The target is an HTH psq-type domain-containing protein from Pseudomonadota.

Target sequence: MSGQRYTPEFKEEAVKLITERGYSVTDVAERLGVSQHSIYKWLKAVQPLRNNPDEHELLEAKKEILRLKSQLKQTEEERDILKKAARYFASLPE

Starting nanobody, numbered sequentially along the chain: QVQLQESGGGLVQAGGSLRLSCAASGSVESIIRVGWYRQAPGKLRELVAAINQLGVIRYADSVKGRFTISRDNAKNTVYLQMNSLKAEDTAVYYCNAESIDDDGYNSYWGQGTQVTVSS

Folding the sequences together gives this model.
Amino acid sequence: MSGQRYTPEFKEEAVKLITERGYSVTDVAERLGVSQHSIYKWLKAVQPLRNNPDEHELLEAKKEILRLKSQLKQTEEERDILKKAARYFASLPE
Amino acid sequence: QVQLQESGGGLVQAGGSLRLSCAASGSVESIIRVGWYRQAPGKLRELVAAINQLGVIRYADSVKGRFTISRDNAKNTVYLQMNSLKAEDTAVYYCNAESIDDDGYNSYWGQGTQVTVSS
């Protein structure tokens, strides 16, 4: 599934399935409909820089900046999703 | 490149125990996950147990409480201790290693070791 845009939160959850839940890369890729290449890139982006603490700090700061910048974009997207869900639930028969 | 050597398979009576070993060589520092899989005749290969580079372990439901996966980093070896073996555990057991390096993601397999559990 190349060319799709993913939120930072989606990428983070996908990585956690591998790092925290012990799933294989191939299992996560198949279940989420994401290429193994995308999973690999996301995993590599969260690994600390080897024996270069200044580059590690810079990488972590860049990750935080990107996360903060995406919050505006994501807030509107999540708001839209929540509005649609609330509309569906409000319209359901009791 | 990663090479995997399995050992420890064999014939055992039901209720018995075996310990499988998977020794890794080559670019072992790139390994992020080692898993044991098994395939019985006529069945799909299934995960048995896996351990990742952070020490997180997964087991198949059918082996929880009976099998234990462990790792000896000094020997680059992953073990599968199989206790309370049942006939249903009869299969070829394969070691799998997943790695990430500058060349990307790779998955490596051993040649398999037969485990046979007799009644």
């Amino acid at each position: 599934m190349s060319g799709q845009r993913y939120t930072p939160e989606f990428k983070e959850e996908a990585v956690k399935l591998i790092t925290e839940r012990g799933y294989s890369v191939t299992d996560v890729a198949e279940r989420l409909g994401v290429s193994q290449h995308s999973i690999y890139k996301w995993l590599k982006a969260v690994q600390p820089l080897r024996n270069n603490p200044d580059e590690h700090e810079l990488l972590e700061a860049k990750k935080e900046i990107l996360r903060l910048k995406s919050q505006l974009k994501q807030t509107e997207e999540e708001r839209d999703i929540l509005k649609k869900a609330a509309r569906y639930f409000a319209s359901l028969p009791e | 490149q990663v090479q995997l050597q399995e050992s420890g398979g064999g014939l055992v009576q039901a209720g018995g125990s075996l310990r499988l070993s998977c020794a890794a060589s080559g670019s072992v520092e790139s390994i992020i996950r080692v898993g044991w899989y098994r395939q019985a005749p006529g069945k799909l290969r299934e995960l048995v147990a896996a351990i990742n580079q952070l020490g997180v372990i997964r087991y198949a439901d059918s082996v929880k409480g009976r099998f234990t996966i462990s790792r000896d980093n000094a020997k680059n070896t992953v073990y599968l201790q199989m206790n309370s073996l049942k006939a249903e555990d009869t299969a070829v057991y394969y070691c799998n290693a997943e790695s990430i390096d500058d060349d990307g993601y790779n998955s490596y397999w051993g040649q398999g070791t037969q485990v046979t559990v007799s009644s």

All structures and outcomes here are computed predictions, and none has been measured.

The first candidate is L54N, in CDR2, where the binder's Leu54 rests against target Thr19. This substitution presumably makes the binder far superior to the starting design. Asn54 hydrogen-bonds to the backbone of Thr19, which likely suits a small amide better than a nonpolar side chain. L54N is carried forward.

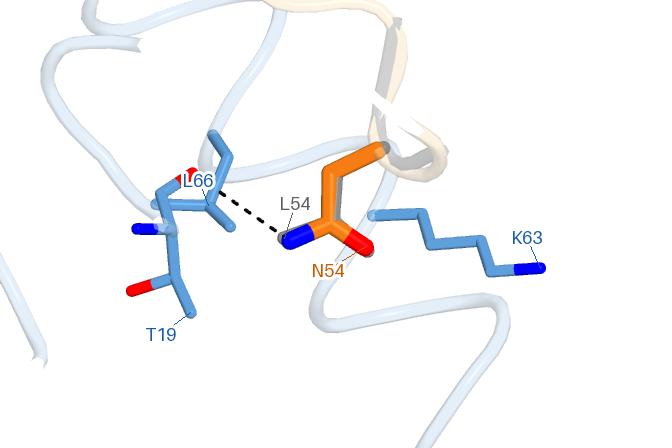
L54N near target Thr19, Lys63 and Leu66, with the old side chain gray, the new one orange and target residues blue. Dashes in these pictures mark polar contacts in a single prediction; the text follows the consensus of the predictions, so the two can differ.

N52S shortens the binder's CDR2 residue Asn52, which hydrogen-bonds to the backbone of target Ile18 and Thr19. Built from the best design so far, this variant is predicted to be a much weaker binder. It has no reliable docked position, perhaps because serine is too short to make the same bonds. Asn52 stays.

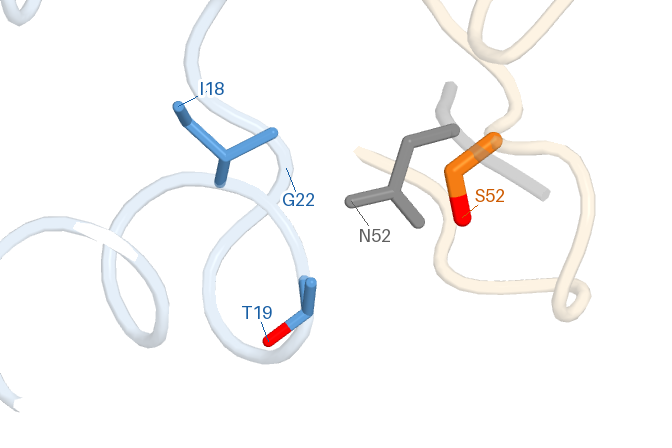
N52S beside target Ile18, Thr19 and Gly22.

R33H changes CDR1, where the binder's Arg33 hydrogen-bonds to the backbone of target Gly22 and lies against Tyr23 and Ser24. Swapping in histidine is expected to leave the binder stronger. His33 keeps the Gly22 bond and the Ser24 contact but leaves Tyr23. The binder's Val56 now reaches target Gly22, and its Glu98 bonds to the backbone and side chain of target Thr26, so the compact ring may allow closer seating. R33H is kept.

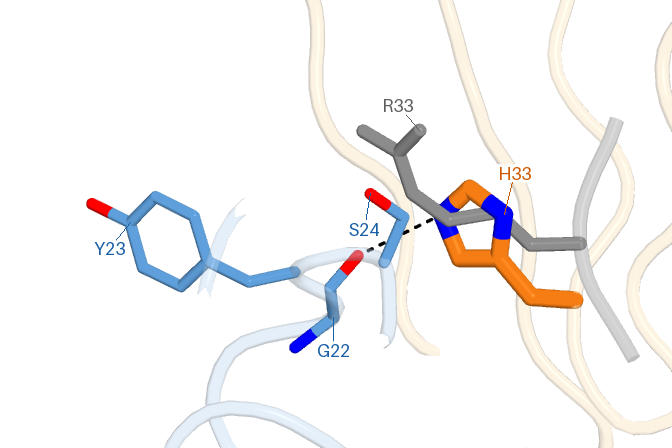
R33H beside target Gly22, Tyr23 and Ser24.

E29S replaces the binder's Glu29, a CDR1 residue that only grazes target Arg50. In the best design so far, it seems inconsequential for predicted binding. Ser29 finds no lasting partner, and the glutamate's charge probably contributes little. The substitution is not adopted.

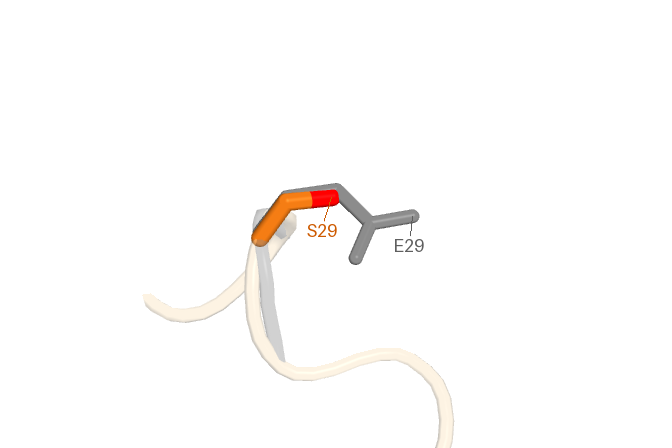
E29S, with no target residue close enough to draw.

V56I enlarges the binder's Val56, which sits in CDR2 against target Glu20, Arg21 and Gly22. It presumably leaves binding on par with the best design so far. Ile56 touches the same residues, so its extra carbon appears to add nothing useful. Val56 remains.

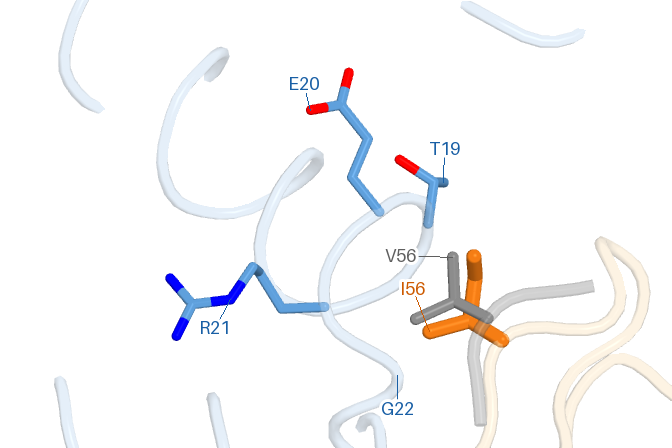
V56I beside target Thr19, Glu20, Arg21 and Gly22.

N52D puts an acid in place of the binder's Asn52, the partner of the target's Ile18 and Thr19 backbone. The variant is computed to bind far more weakly than the best design so far, and its placement is uncertain. Aspartate matches asparagine in size but cannot donate a side-chain hydrogen bond. Taken with N52S, this suggests that the site needs a donor of the right length, and Asn52 is retained.

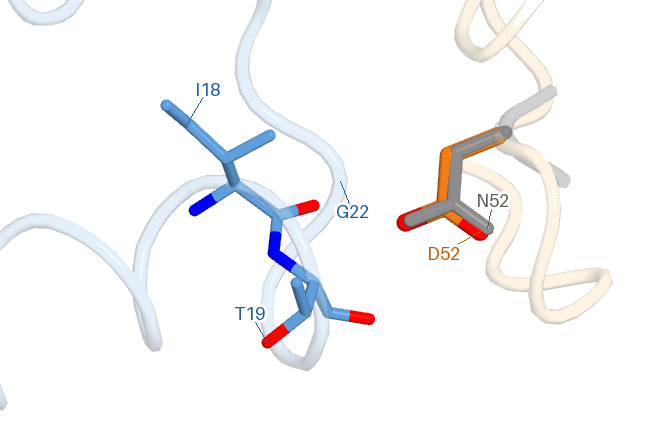
N52D laid onto the earlier pose, beside target Ile18, Thr19 and Gly22.

E29Q removes the charge from the binder's Glu29, at the fringe of target Arg50, while preserving its length. Swapping it in is expected to give an equally good binder. Like serine, glutamine has no consistent target contact, which again points to a peripheral position. Glu29 stays.

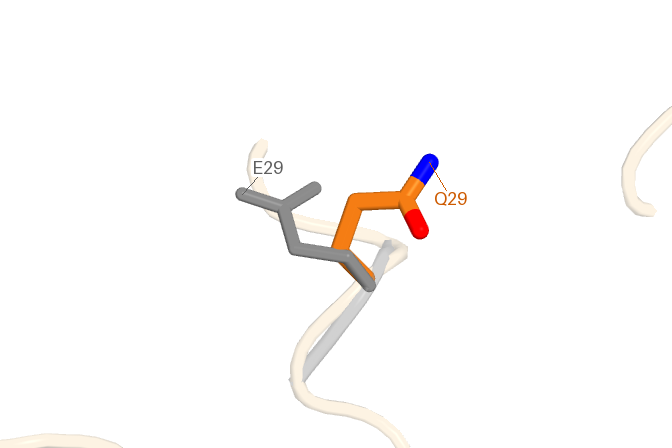
E29Q, with no target residue near enough to show.

E98L alters CDR3, where the binder's Glu98 touches target Ser24 and Val25 and hydrogen-bonds to the Val25 and Thr26 backbone and the Thr26 side chain. In the best design so far, leucine appears strongly unfavorable to predicted binding. No dependable complex emerges, probably because leucine cannot accept the hydrogen bonds offered at the start of this target helix. Glu98 is kept.

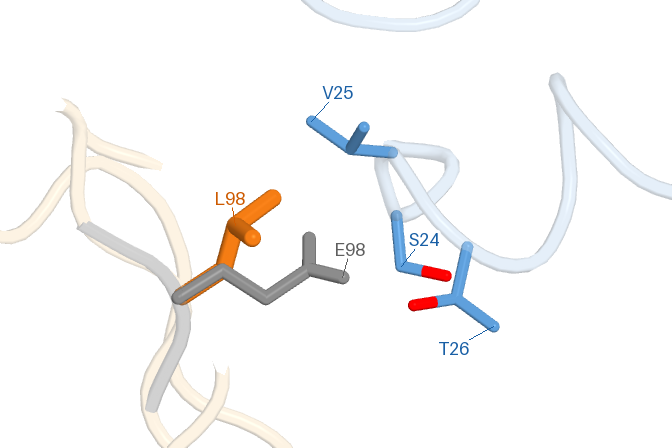
E98L laid onto the earlier pose, beside target Ser24, Val25 and Thr26.

The next candidate combines E29S, S30D and H33R in CDR1 with G104S in CDR3. The binder's Glu29 and Gly104 skim target Arg50 and Tyr40 respectively, its Ser30 has no regular partner, and its His33 meets target Gly22 and Ser24. The set presumably makes the binder far inferior to the best design so far.

Ser29 and Asp30 stay clear of the target, Ser104 still skims Tyr40, and Arg33 regains Tyr23. The binder's Asp102 and Asp103 gain backbone bonds to target Lys44 and Tyr40, but its Glu98 loses the Thr26 bonds and its packing against Val25. Undoing R33H plausibly contributes, though the other substitutions may too. None is kept.

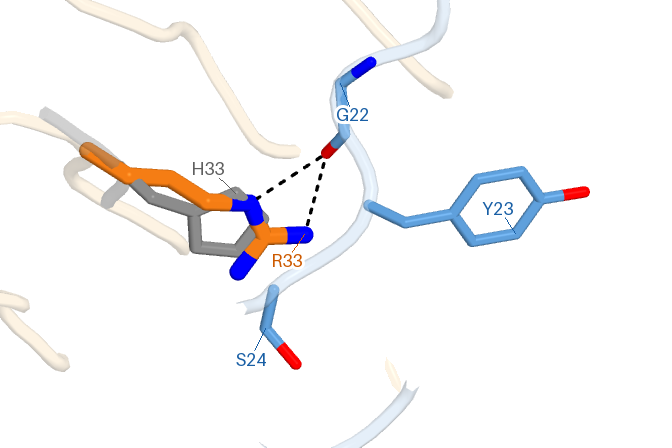
H33R beside target Gly22, Tyr23 and Ser24.

R58Q replaces the binder's Arg58, a CDR2 residue that lies against target Gly22 and Tyr23 and hydrogen-bonds to the latter. Toward the target, this variant is predicted to be much weaker than the best design so far. It cannot be placed with confidence, so glutamine may give up the arginine's contacts without finding replacements. It is set aside.

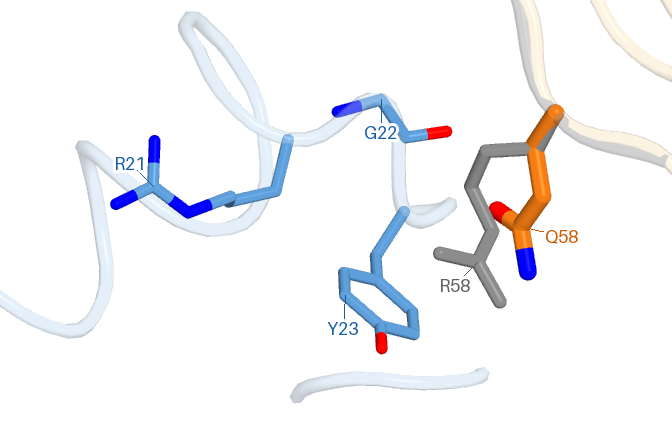
R58Q laid onto the earlier pose, beside target Arg21, Gly22 and Tyr23.

S30N, H33R, N54L and Y105F come together. The binder's Ser30 is free of the target, while its His33 and Asn54 bond to the backbone of target Gly22 and Thr19 respectively. Its CDR3 residue Tyr105 lies against target Val25, Gln36 and Tyr40 and bonds to Thr26. Swapping in this set is expected to leave a much weaker binder.

Asn30 stays free, Arg33 regains Tyr23, and Leu54 touches Thr19 without bonding. Phe105 loses Thr26 and Tyr40, and the binder's Val56 loses Gly22. Reversing both earlier gains could explain the drop, so the effect of Y105F is unresolved. The set is discarded.

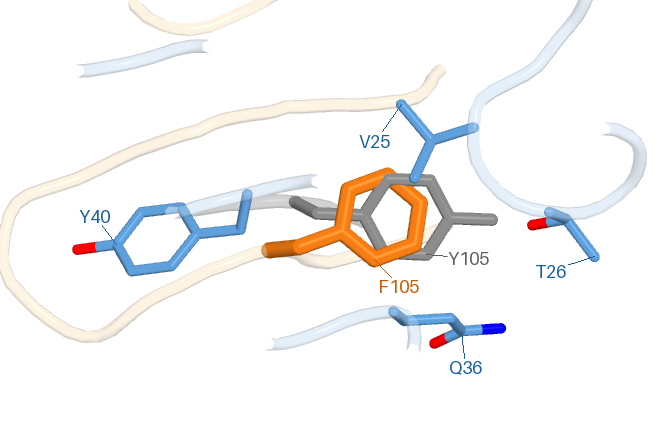
Y105F beside target Val25, Thr26, Gln36 and Tyr40.

Another candidate carries S30Q, H33I, I100Y and G104I. The binder's Ser30 is unengaged and its His33 meets target Gly22 and Ser24. In CDR3, its Ile100 rests against target Tyr40 and Leu43, and its Gly104 brushes Tyr40. Together the substitutions seem highly unfavorable to predicted binding, and the docking is unreliable. Losing the histidine's hydrogen bond or crowding Tyr40 could be responsible, but these cannot be separated. None is adopted.

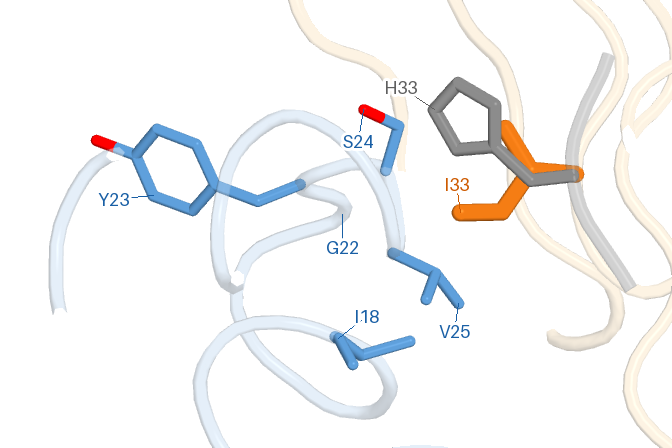
H33I laid onto the earlier pose, beside target Ile18, Gly22, Tyr23, Ser24 and Val25.

R58Y places an aromatic ring where the binder's Arg58 meets target Gly22 and Tyr23. It presumably makes binding far inferior to that of the best design so far. No trustworthy arrangement is found. As with glutamine, the side chain may have the wrong geometry to bond with this loop, and it is not kept.

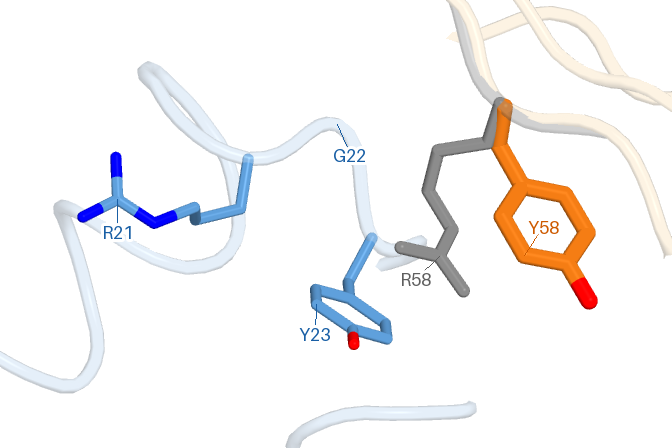
R58Y laid onto the earlier pose, beside target Arg21, Gly22 and Tyr23.

S30W, I31L, N54L and G104V form the next candidate. The binder's Ser30 and Ile31 have no stable target contacts, its Asn54 bonds to the backbone of target Thr19, and its Gly104 brushes target Tyr40. This variant is computed to be a far weaker binder than the best design so far, with no well-defined complex. Reversing L54N is a likely contributor, although added bulk at binder positions 30 and 104 may also matter. All are dropped.

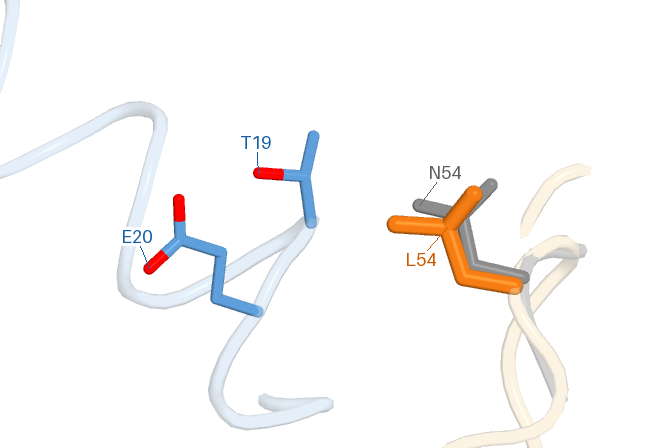
N54L laid onto the earlier pose, beside target Thr19 and Glu20.

I31P replaces the binder's Ile31, in CDR1, which does not consistently touch the target. Swapping in proline is expected to weaken binding greatly. Pro31 has no regular partner either, so the contacts do not explain the result. Proline's rigid backbone might distort the loop that carries His33. Ile31 stays.

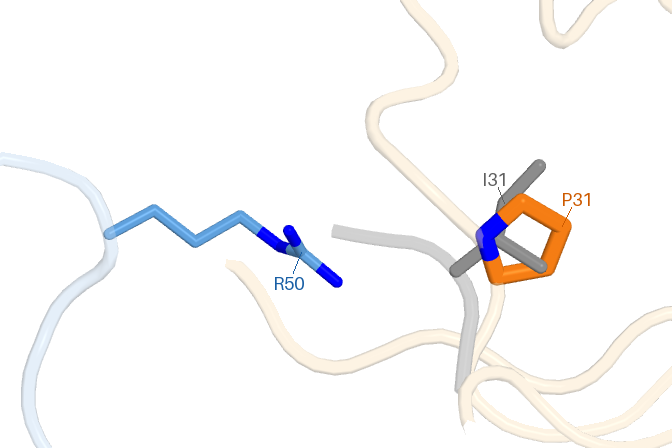
I31P near target Arg50.

Q53Y and R58N in CDR2 are combined with Y105K and S107N in CDR3. The binder's Gln53 grazes target Gln47, and its Arg58 meets target Gly22 and Tyr23. Its Tyr105 contacts target Val25, Thr26, Gln36 and Tyr40, while its Ser107 is unengaged. Placed in the best design so far, the set seems favorable to predicted binding.

The binder shifts on the target. Tyr53 lies against Thr19 and bonds to Gln47, Asn58 bonds to the backbone of Arg21 and Gly22, and Asn107 bonds to Thr26, while Lys105 has no steady partner. The binder's Asn52 and Asn106 gain contact with target Gly22 and Tyr40 respectively, and its Asp101 loses a backbone bond to Tyr40. The short Asn58 may fit the shifted pose in a way that glutamine and tyrosine do not fit the earlier one, but no single substitution can be credited. All are carried forward.

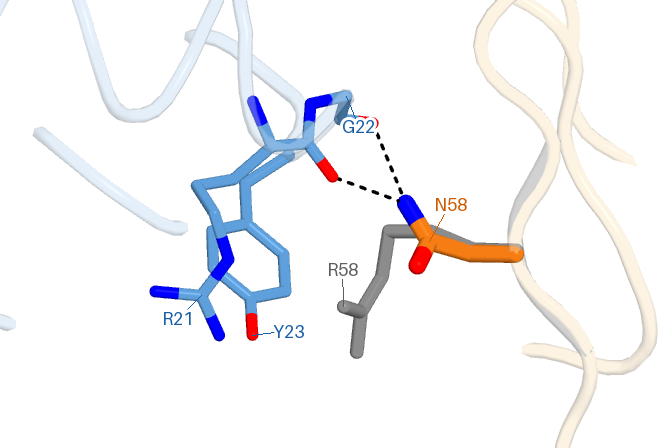
R58N beside target Arg21, Gly22 and Tyr23, with the old binder laid onto the new pose.

This last candidate is the best overall, carrying R33H, Q53Y, L54N, R58N, Y105K and S107N. It has a confidently modelled interface and is predicted to bind far better than the starting design.

Final sequence: QVQLQESGGGLVQAGGSLRLSCAASGSVESIIHVGWYRQAPGKLRELVAAINYNGVINYADSVKGRFTISRDNAKNTVYLQMNSLKAEDTAVYYCNAESIDDDGKNNYWGQGTQVTVSS

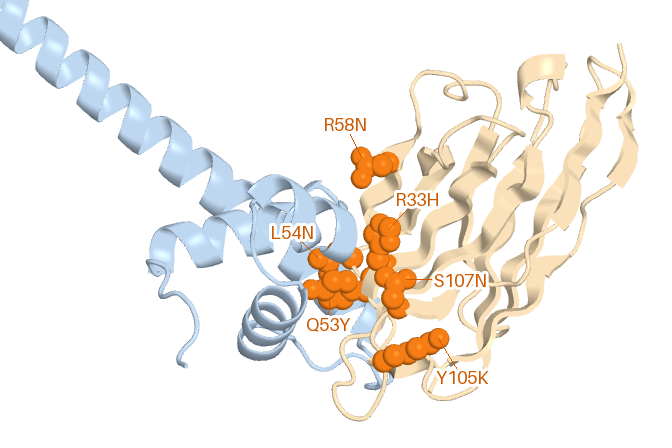
The final complex, with the target pale blue, the binder pale orange and the side chains that differ from the start as orange spheres.

The predictions favor a binder that hydrogen-bonds to the target's exposed backbone from Ile18 to Thr26. The best-supported choices are the binder's Asn52 and Asn54 as amides facing target Ile18 and Thr19, its compact His33 at Gly22, and its Glu98 as an acceptor for Val25 and Thr26. Valine or isoleucine serves at binder position 56, and position 29 tolerates serine or glutamine.

The binder's Tyr53, Asn58, Lys105 and Asn107 are supported only as a group. In the final model, its Ile100 lies against target Lys44 and Gln47 and its Asp102 forms a salt bridge with Lys44, though neither is tested alone. The predictions argue against serine or aspartate at binder position 52, leucine at 54 or 98, arginine at 33, proline at 31, and glutamine or tyrosine as a lone substitution at 58.